Varying a nanobody against a DUF1905 domain-containing protein

The nanobody covers a surface of its target, a DUF1905 domain-containing protein, where strands rich in aromatic side chains meet loops bearing polar and charged ones. All structures and binding effects described here are computed, not measured.

Target sequence: MHDSNSTLTFTAELWRWTPQPPAKASWHFVTVTGAVADALRARAFELRAMGGARGFGSVRVEACIQGVRFASSVFPHSESGGYVLPVKAEVRRAARIAAGDLVEVEIRA

Starting nanobody: QLQLVESGGGLVQAGGSMRLSCAASRNLDDYVTGWHRQAPGKQRELVAKIFLTSPNYADSVKGRFTISRDNTKNTVYLQMNSLKVEDTAVYYCAATLIADAEDYWGQGTQVTVSS

Structure prediction before any mutation:
């Protein structure tokens, strides 16, 4: 009877990543660590056990940043030992956020 | 639609080297890219990936395999050195669009390592 998805909240910095030239695009992410990352890792393990694992370990999520809801995926991030959540331009525009801002994030996997 | 075409597979003696290539039908800047393999009777497993220009490797291949990407050619490479019989598998190129998480797969290329 338990919902297999859980809602997890945290505060994180929005950061920008730009690939080296001749790159055309930048990406923006929030880093997910600690208990939230542990929950996502458990979900990823569960998906693998059921044959539903994604090719690169990503986990589909529903996210909310500063009140703006969107669907996305989190990706394993070796430098932090956790995950990163990409935040597209349309979400950043709607939430009025930019790289360097601390943002309140809610994730449900 | 993103199309991925692998090449470079074949037969090689243990201890030898082989380079796999994966040509993509479009630019890969917005993708996580990499290689999986599936040995007979086993589940498909991640071998190597590039995410945010950082490579990552399965423990079983660290120090022997190198992934690289040439964005001007839309091509991902897997250099495989010090090959072992247990590296025998079908190798698949894969890509996932960042944020959308849809997976794209090549048809695979056979690598057979003989002793």
């Amino acid at each position: 009877m338990h919902d297999s998805n859980s809602t997890l909240t945290f505060t994180a910095e929005l950061w920008r990543w730009t690939p080296q030239p001749p790159a055309k695009a930048s990406w923006h992410f929030v880093t997910v660590t600690g208990a939230v990352a542990d929950a996502l890792r458990a979900r990823a393990f569960e998906l693998r056990a059921m044959g539903g694992a994604r090719g690169f370990g990503s986990v589909r999520v529903e996210a909310c940043i500063q009140g703006v809801r969107f669907a996305s995926s989190v990706f394993p991030h070796s430098e932090s030992g956790g995950y990163v959540l990409p935040v597209k331009a349309e979400v950043r525009r709607a939430a009025r956020i930019a790289a360097g801002d601390l943002v309140e994030v809610e994730i449900r996997a | 639609q993103l199309q991925l075409v692998e090449s470079g597979g074949g037969l090689v003696q243990a201890g030898g080297s082989m380079r796999l290539s994966c040509a993509a039908s479009r630019n890969l800047d917005d993708y996580v890219t990499g290689w999986h393999r599936q040995a007979p009777g086993k589940q498909r497993e991640l071998v190597a990936k590039i995410f945010l220009t950082s490579p990552n490797y399965a423990d079983s291949v660290k120090g022997r395999f190198t992934i690289s990407r040439d964005n001007t050619k839309n091509t991902v490479y897997l250099q495989m050195n010090s090959l072992k019989v247990e590296d025998t598998a079908v190798y698949y190129c894969a890509a996932t669009l960042i944020a959308d998480a849809e997976d794209y797969w090549g048809q695979g290329t056979q690598v057979t390592v003989s002793s």

Numbering is sequential along each chain and follows no antibody scheme. Target residues are always marked as such, and all others are the binder's. Each step is compared with the working design, the best so far.

Phe51 in CDR2 rests against target Phe29, Phe75 and Val84, Leu52 against target Trp17 and Phe29, and Ile98 in CDR3 against target Trp27 and Pro86. What follows from Phe51 to Val, Leu52 to Phe and Ile98 to Val? Predicted binding is greatly reduced. Val98 keeps its partners and Phe52 meets target Trp27, Phe29 and Val84, but Val51 has no lasting contact, probably being too short to reach the hydrophobic patch.

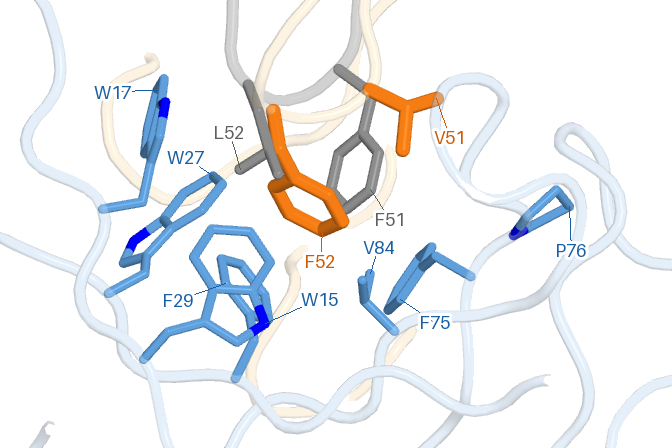
Leu52 to Phe and Phe51 to Val near target Trp17, Phe29 and Phe75, with old side chains gray, new ones orange and target residues blue. Each close-up shows one of several predicted models, with close polar atoms joined by dashes; some don't hold up in repeat predictions, and the text doesn't count them.

How do Ser54 to Tyr and Thr96 to Met fare, when the CDR2 serine grazes target Glu79 and the CDR3 threonine contacts target Phe56 and Phe75? Predicted affinity is lower. Tyr54 reaches target Trp17, while Met96 leaves target Phe75 and lies along target Arg54, Gly55 and Phe56. It may disturb that loop, since hydrogen bonds to target Gly55 disappear.

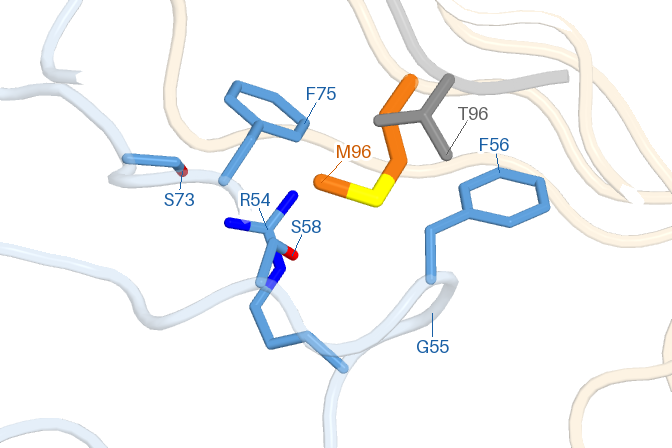
Thr96 to Met beside target Gly55, Phe56 and Phe75.

Leu52 and Thr53 in CDR2 both lean on target Trp17, the leucine also on target Phe29. What about Leu52 to Thr with Thr53 to Val? This reduces predicted binding. Thr52 loses target Phe29 and Val53 only brushes target Trp17, suggesting poorer burial of these aromatic rings.

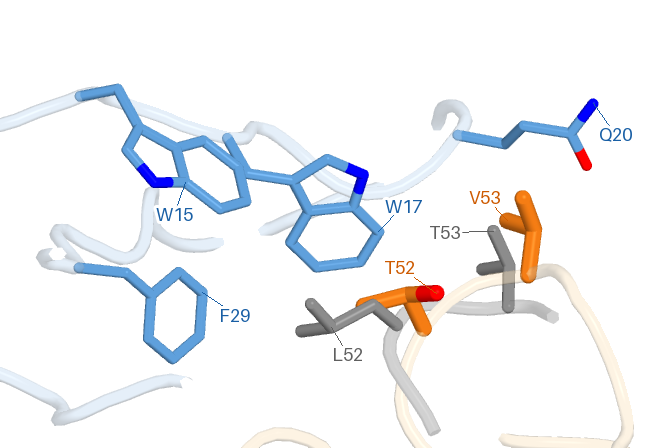
Leu52 to Thr and Thr53 to Val near target Trp17 and Phe29.

Ser54 skims target Glu79, Ala95 in CDR3 skims target Phe56, and Thr96 contacts target Phe56 and Phe75. Do Ser54 to His, Ala95 to Met and Thr96 to Val matter? Predicted binding is essentially unchanged, so the working design stays. His54 and Met95 remain peripheral, and Val96 keeps both contacts, plausibly because it resembles threonine in shape.

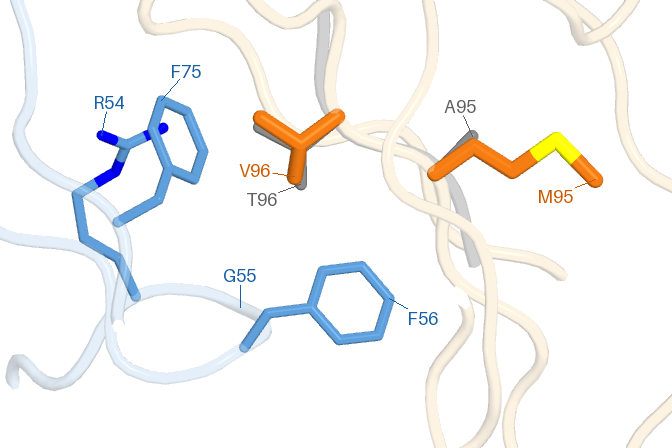
Thr96 to Val and Ala95 to Met near target Phe56 and Phe75.

Gly34 in CDR1 and Leu97 in CDR3 hardly reach target Phe56 and Phe75, respectively, while Leu52 covers target Trp17 and Phe29. What comes of Gly34 to Arg, Leu52 to Ile and Leu97 to Gly? The result is lower predicted affinity. Ile52 adds target Trp15, but framework His36 loses target Gly55 and Phe56, perhaps crowded by the new arginine.

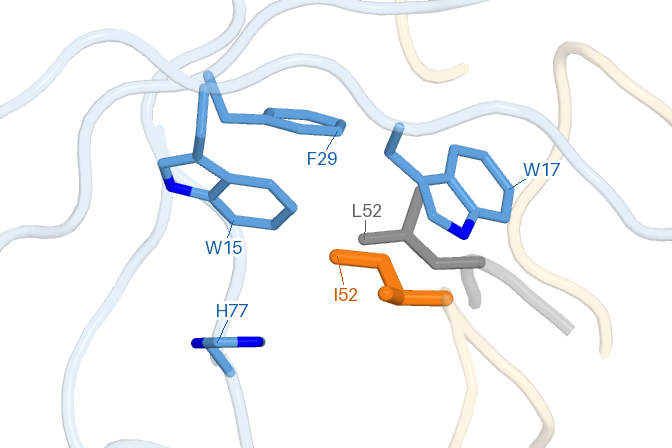
Leu52 to Ile among target Trp15, Trp17 and Phe29.

With Thr53 against target Trp17 and Ser54 just reaching target Glu79, what do Thr53 to Gly and Ser54 to Arg bring? Predicted binding is improved, and both enter the working design. Binder Arg54 forms a salt bridge with target Glu79, Asp100 forms one with target Lys88, and the Leu52 backbone hydrogen-bonds to target Trp17. Charge pairing and glycine's backbone freedom may both help.

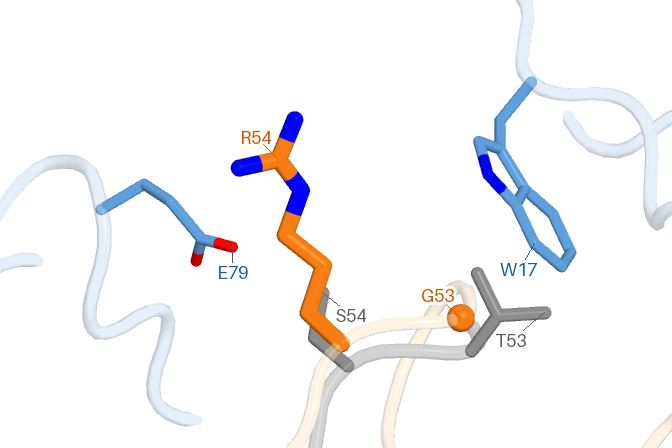
Ser54 to Arg and Thr53 to Gly near target Trp17 and Glu79.

Lys49 in CDR2 lies against target Phe56, and Leu52 against target Trp17 and Phe29. Where do Lys49 to Val and Leu52 to Val lead? Predicted affinity is higher, and both are kept. Val49 retains its partner, while Val52 adds target Trp15 and His77. Phe51 regains target Phe29, lost in the previous step. Better packing may outweigh losing the new salt bridges and backbone bond, though neither change is tested alone.

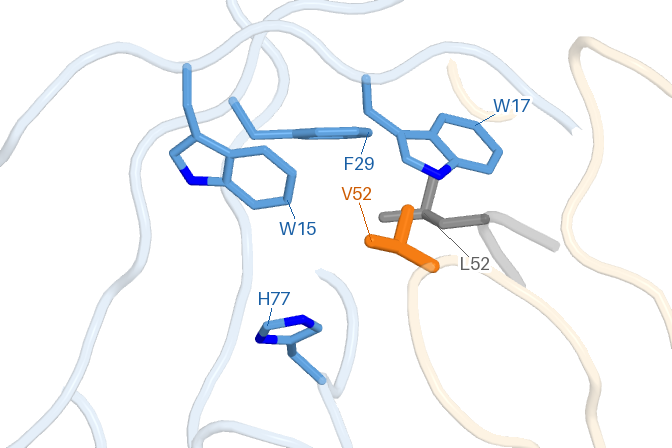
Leu52 to Val among target Trp15, Trp17, Phe29 and His77.

Val49 touches target Phe56, Phe51 fills its hydrophobic patch, and Asn56 in CDR2 meets target Ser78. How does the design take Val49 to Leu, Phe51 to Tyr and Asn56 to Gln? Predicted affinity is much lower. Leu49 keeps its contact and Gln56 hydrogen-bonds to the target Pro76 backbone, but Tyr51 loses target Val84. A hydroxyl may suit this nonpolar spot poorly, though the contacts hardly explain so large a drop.

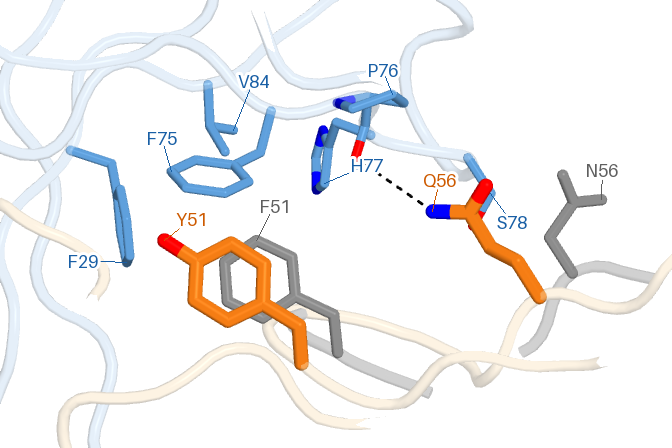
Phe51 to Tyr and Asn56 to Gln near target Phe75, Ser78 and Val84.

Asp30 in CDR1 hydrogen-bonds to target Trp27, Val49 meets target Phe56, and Ile98 spans target Trp27 and Pro86. What is the effect of Asp30 to Val, Val49 to Ile and Ile98 to Leu? Predicted binding is sharply reduced. All three still pack, and Leu98 adds target Phe75, but valine's side chain cannot accept the hydrogen bond, a likely part of the cost.

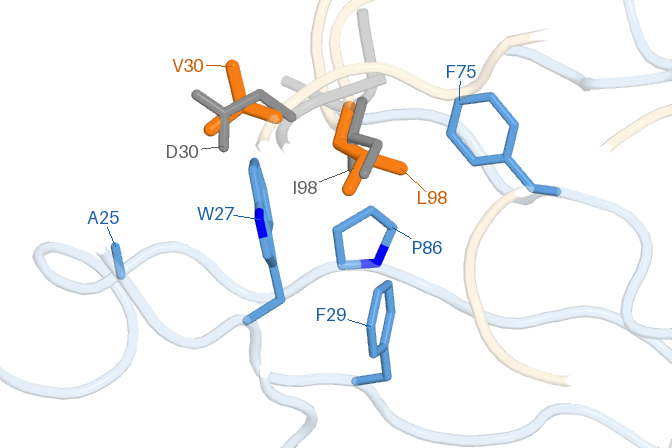
Ile98 to Leu and Asp30 to Val near target Trp27 and Pro86.

Phe51 contacts target Phe29, Phe75 and Val84, and Val52 contacts target Trp15, Trp17, Phe29 and His77. What happens with Phe51 to Leu and Val52 to Leu? The pair lowers predicted affinity. Leu51 holds only target Phe75, and Leu52 gives up target His77. Leucine apparently cannot span the patch as a phenyl ring does.

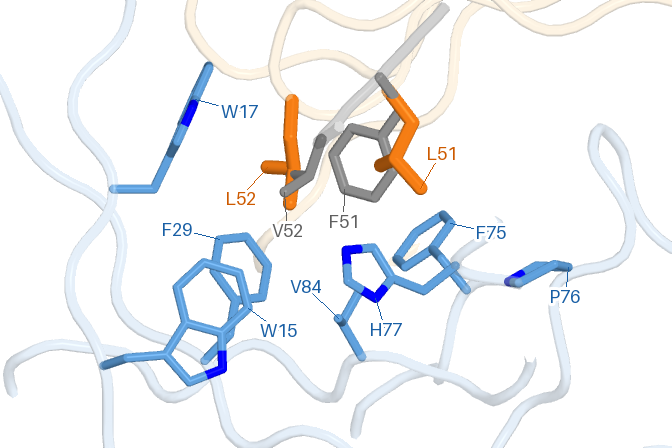
Val52 to Leu and Phe51 to Leu near target Phe29, Phe75 and His77.

Thr33 in CDR1 grazes target Phe56, Val49 presses on it, and Leu97 grazes target Phe75. What about Thr33 to Ser, Val49 to Lys and Leu97 to Ala? Together they improve predicted binding and are carried forward. Their own contacts stay alike, so the benefit may be indirect: the Val52 backbone bonds to target Trp17, binder Arg54 pairs with target Glu79, and Asn56 hydrogen-bonds to target Ser78.

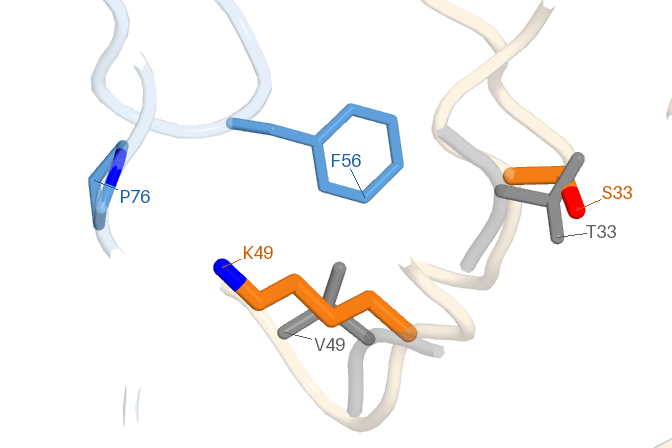
Val49 to Lys and Thr33 to Ser near target Phe56 and Pro76.

Ser33 brushes target Phe56, Lys49 rests on it, and Val52 covers target Trp17 and Phe29. How do Ser33 to Leu, Lys49 to Val and Val52 to Leu compare? Predicted binding is about the same, and none is adopted. They keep their packing partners, although position 52 loses its backbone bond. Valine can presumably stand in for lysine's hydrocarbon stem.

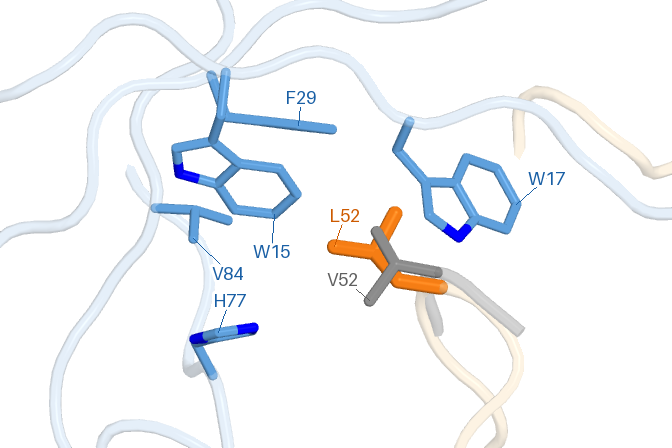
Val52 to Leu near target Trp17, Phe29 and Val84.

Binder Arg54 pairs with target Glu79, and the backbone of Ala99 in CDR3 bonds to target Lys88. What do Arg54 to Lys and Ala99 to Trp do? They reduce predicted binding. Trp99 spreads over target Pro86, Val87 and Lys88 without that bond, and Lys54 scarcely reaches target Glu79. The extra packing seems not to repay the lost polar contacts.

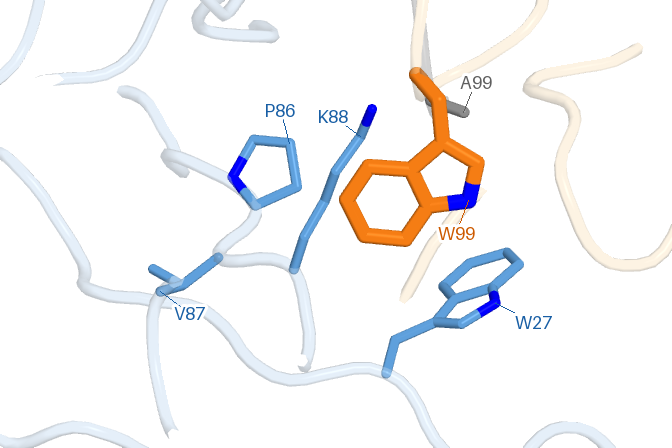
Ala99 to Trp beside target Pro86, Val87 and Lys88.

Val52 sits on target Trp17 and Phe29, and Asn56 hydrogen-bonds to target Ser78. What results from Val52 to Trp and Asn56 to Gln? Predicted affinity is far lower. Trp52 adds target Trp15, His77 and Val84 but loses its backbone bond, Phe51 loses target Phe29, and Gln56 makes no hydrogen bond. The larger side chains may unseat CDR2.

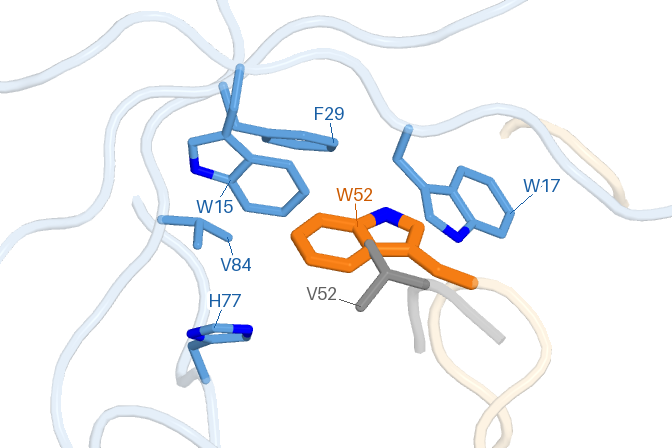
Val52 to Trp among target Trp15, Trp17, Phe29 and His77.

Given Val52 on target Trp17 and Phe29, and binder Arg54 paired with target Glu79, how do Val52 to Leu and Arg54 to Lys fare? Predicted affinity hardly moves, and the working design stands. Both the backbone bond and the salt bridge survive, suggesting that similar chemistry suffices here.

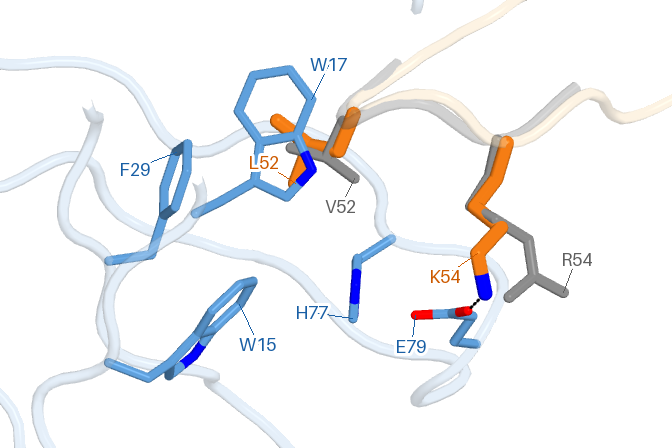
Val52 to Leu and Arg54 to Lys near target Trp17 and Glu79.

The backbone of Ala101 in CDR3 hydrogen-bonds to target Arg54. What if Ala101 to Gly joins Val52 to Leu and Arg54 to Lys? Predicted binding is again about unchanged, and nothing is kept. Leu52 and Lys54 preserve their polar contacts, as does Gly101, whose backbone bond presumably needs no methyl group.

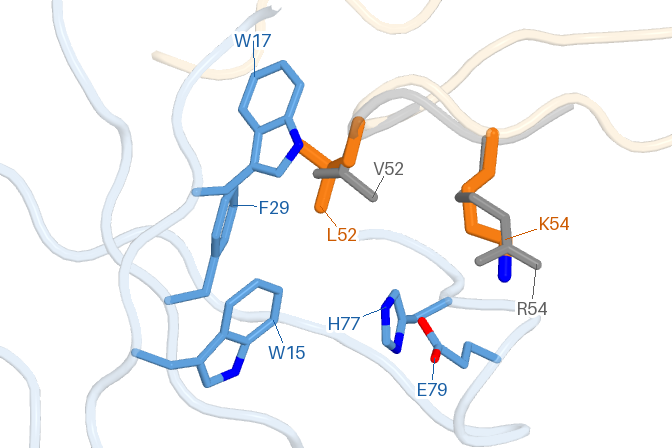
Val52 to Leu and Arg54 to Lys near target Phe29 and Glu79.

Ala95 lies at the fringe of target Phe56, and Ala99 bonds through its backbone to target Lys88. What follows from Ala95 to Trp and Ala99 to Val? There is a large reduction in predicted binding. Val99 touches target Lys88 without the bond, and Val52 loses its bond to target Trp17. Trp95 gains no contact, and its rigid bulk may distort CDR3.

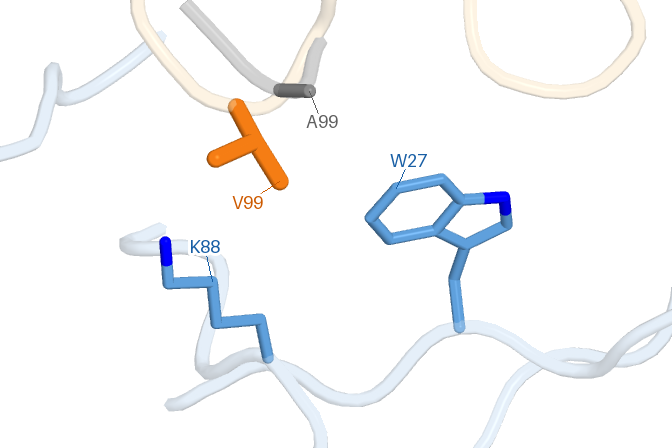
Ala99 to Val near target Trp27 and Lys88.

The best design overall carries Thr33 to Ser, Leu52 to Val, Thr53 to Gly, Ser54 to Arg and Leu97 to Ala, with Lys49 restored. Its predicted affinity is far higher than the starting nanobody's, and its interface is modelled with confidence.

Final nanobody: QLQLVESGGGLVQAGGSMRLSCAASRNLDDYVSGWHRQAPGKQRELVAKIFVGRPNYADSVKGRFTISRDNTKNTVYLQMNSLKVEDTAVYYCAATAIADAEDYWGQGTQVTVSS

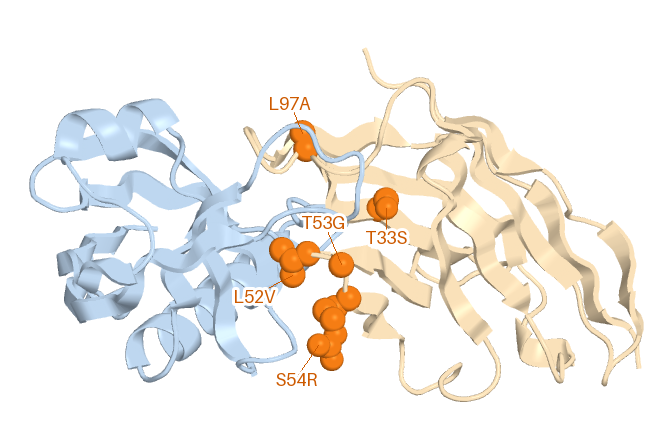
The final complex, with the target pale blue, the binder pale orange and side chains that differ from the start as orange spheres.

The predictions favor a closely fitted hydrophobic center: Phe51 on target Phe29, Phe75 and Val84, valine or leucine at 52 on target Trp17 and Phe29, and Ile98 on target Trp27 and Pro86. Val32, His36, Leu46, Lys49 and Ala94 surround target Phe56. Around this center they favor polar partners: Asp30 for target Trp27, arginine or lysine at 54 for target Glu79, Asn56 for target Ser78, and Asp103 for target Arg54.

Because the changes come in groups, blame for any one is uncertain. Still, the predictions argue against replacing Phe51, removing the Asp30 hydrogen bond, lengthening Asn56, enlarging Gly34 or Ala99, or putting aromatic bulk at 52 or 95.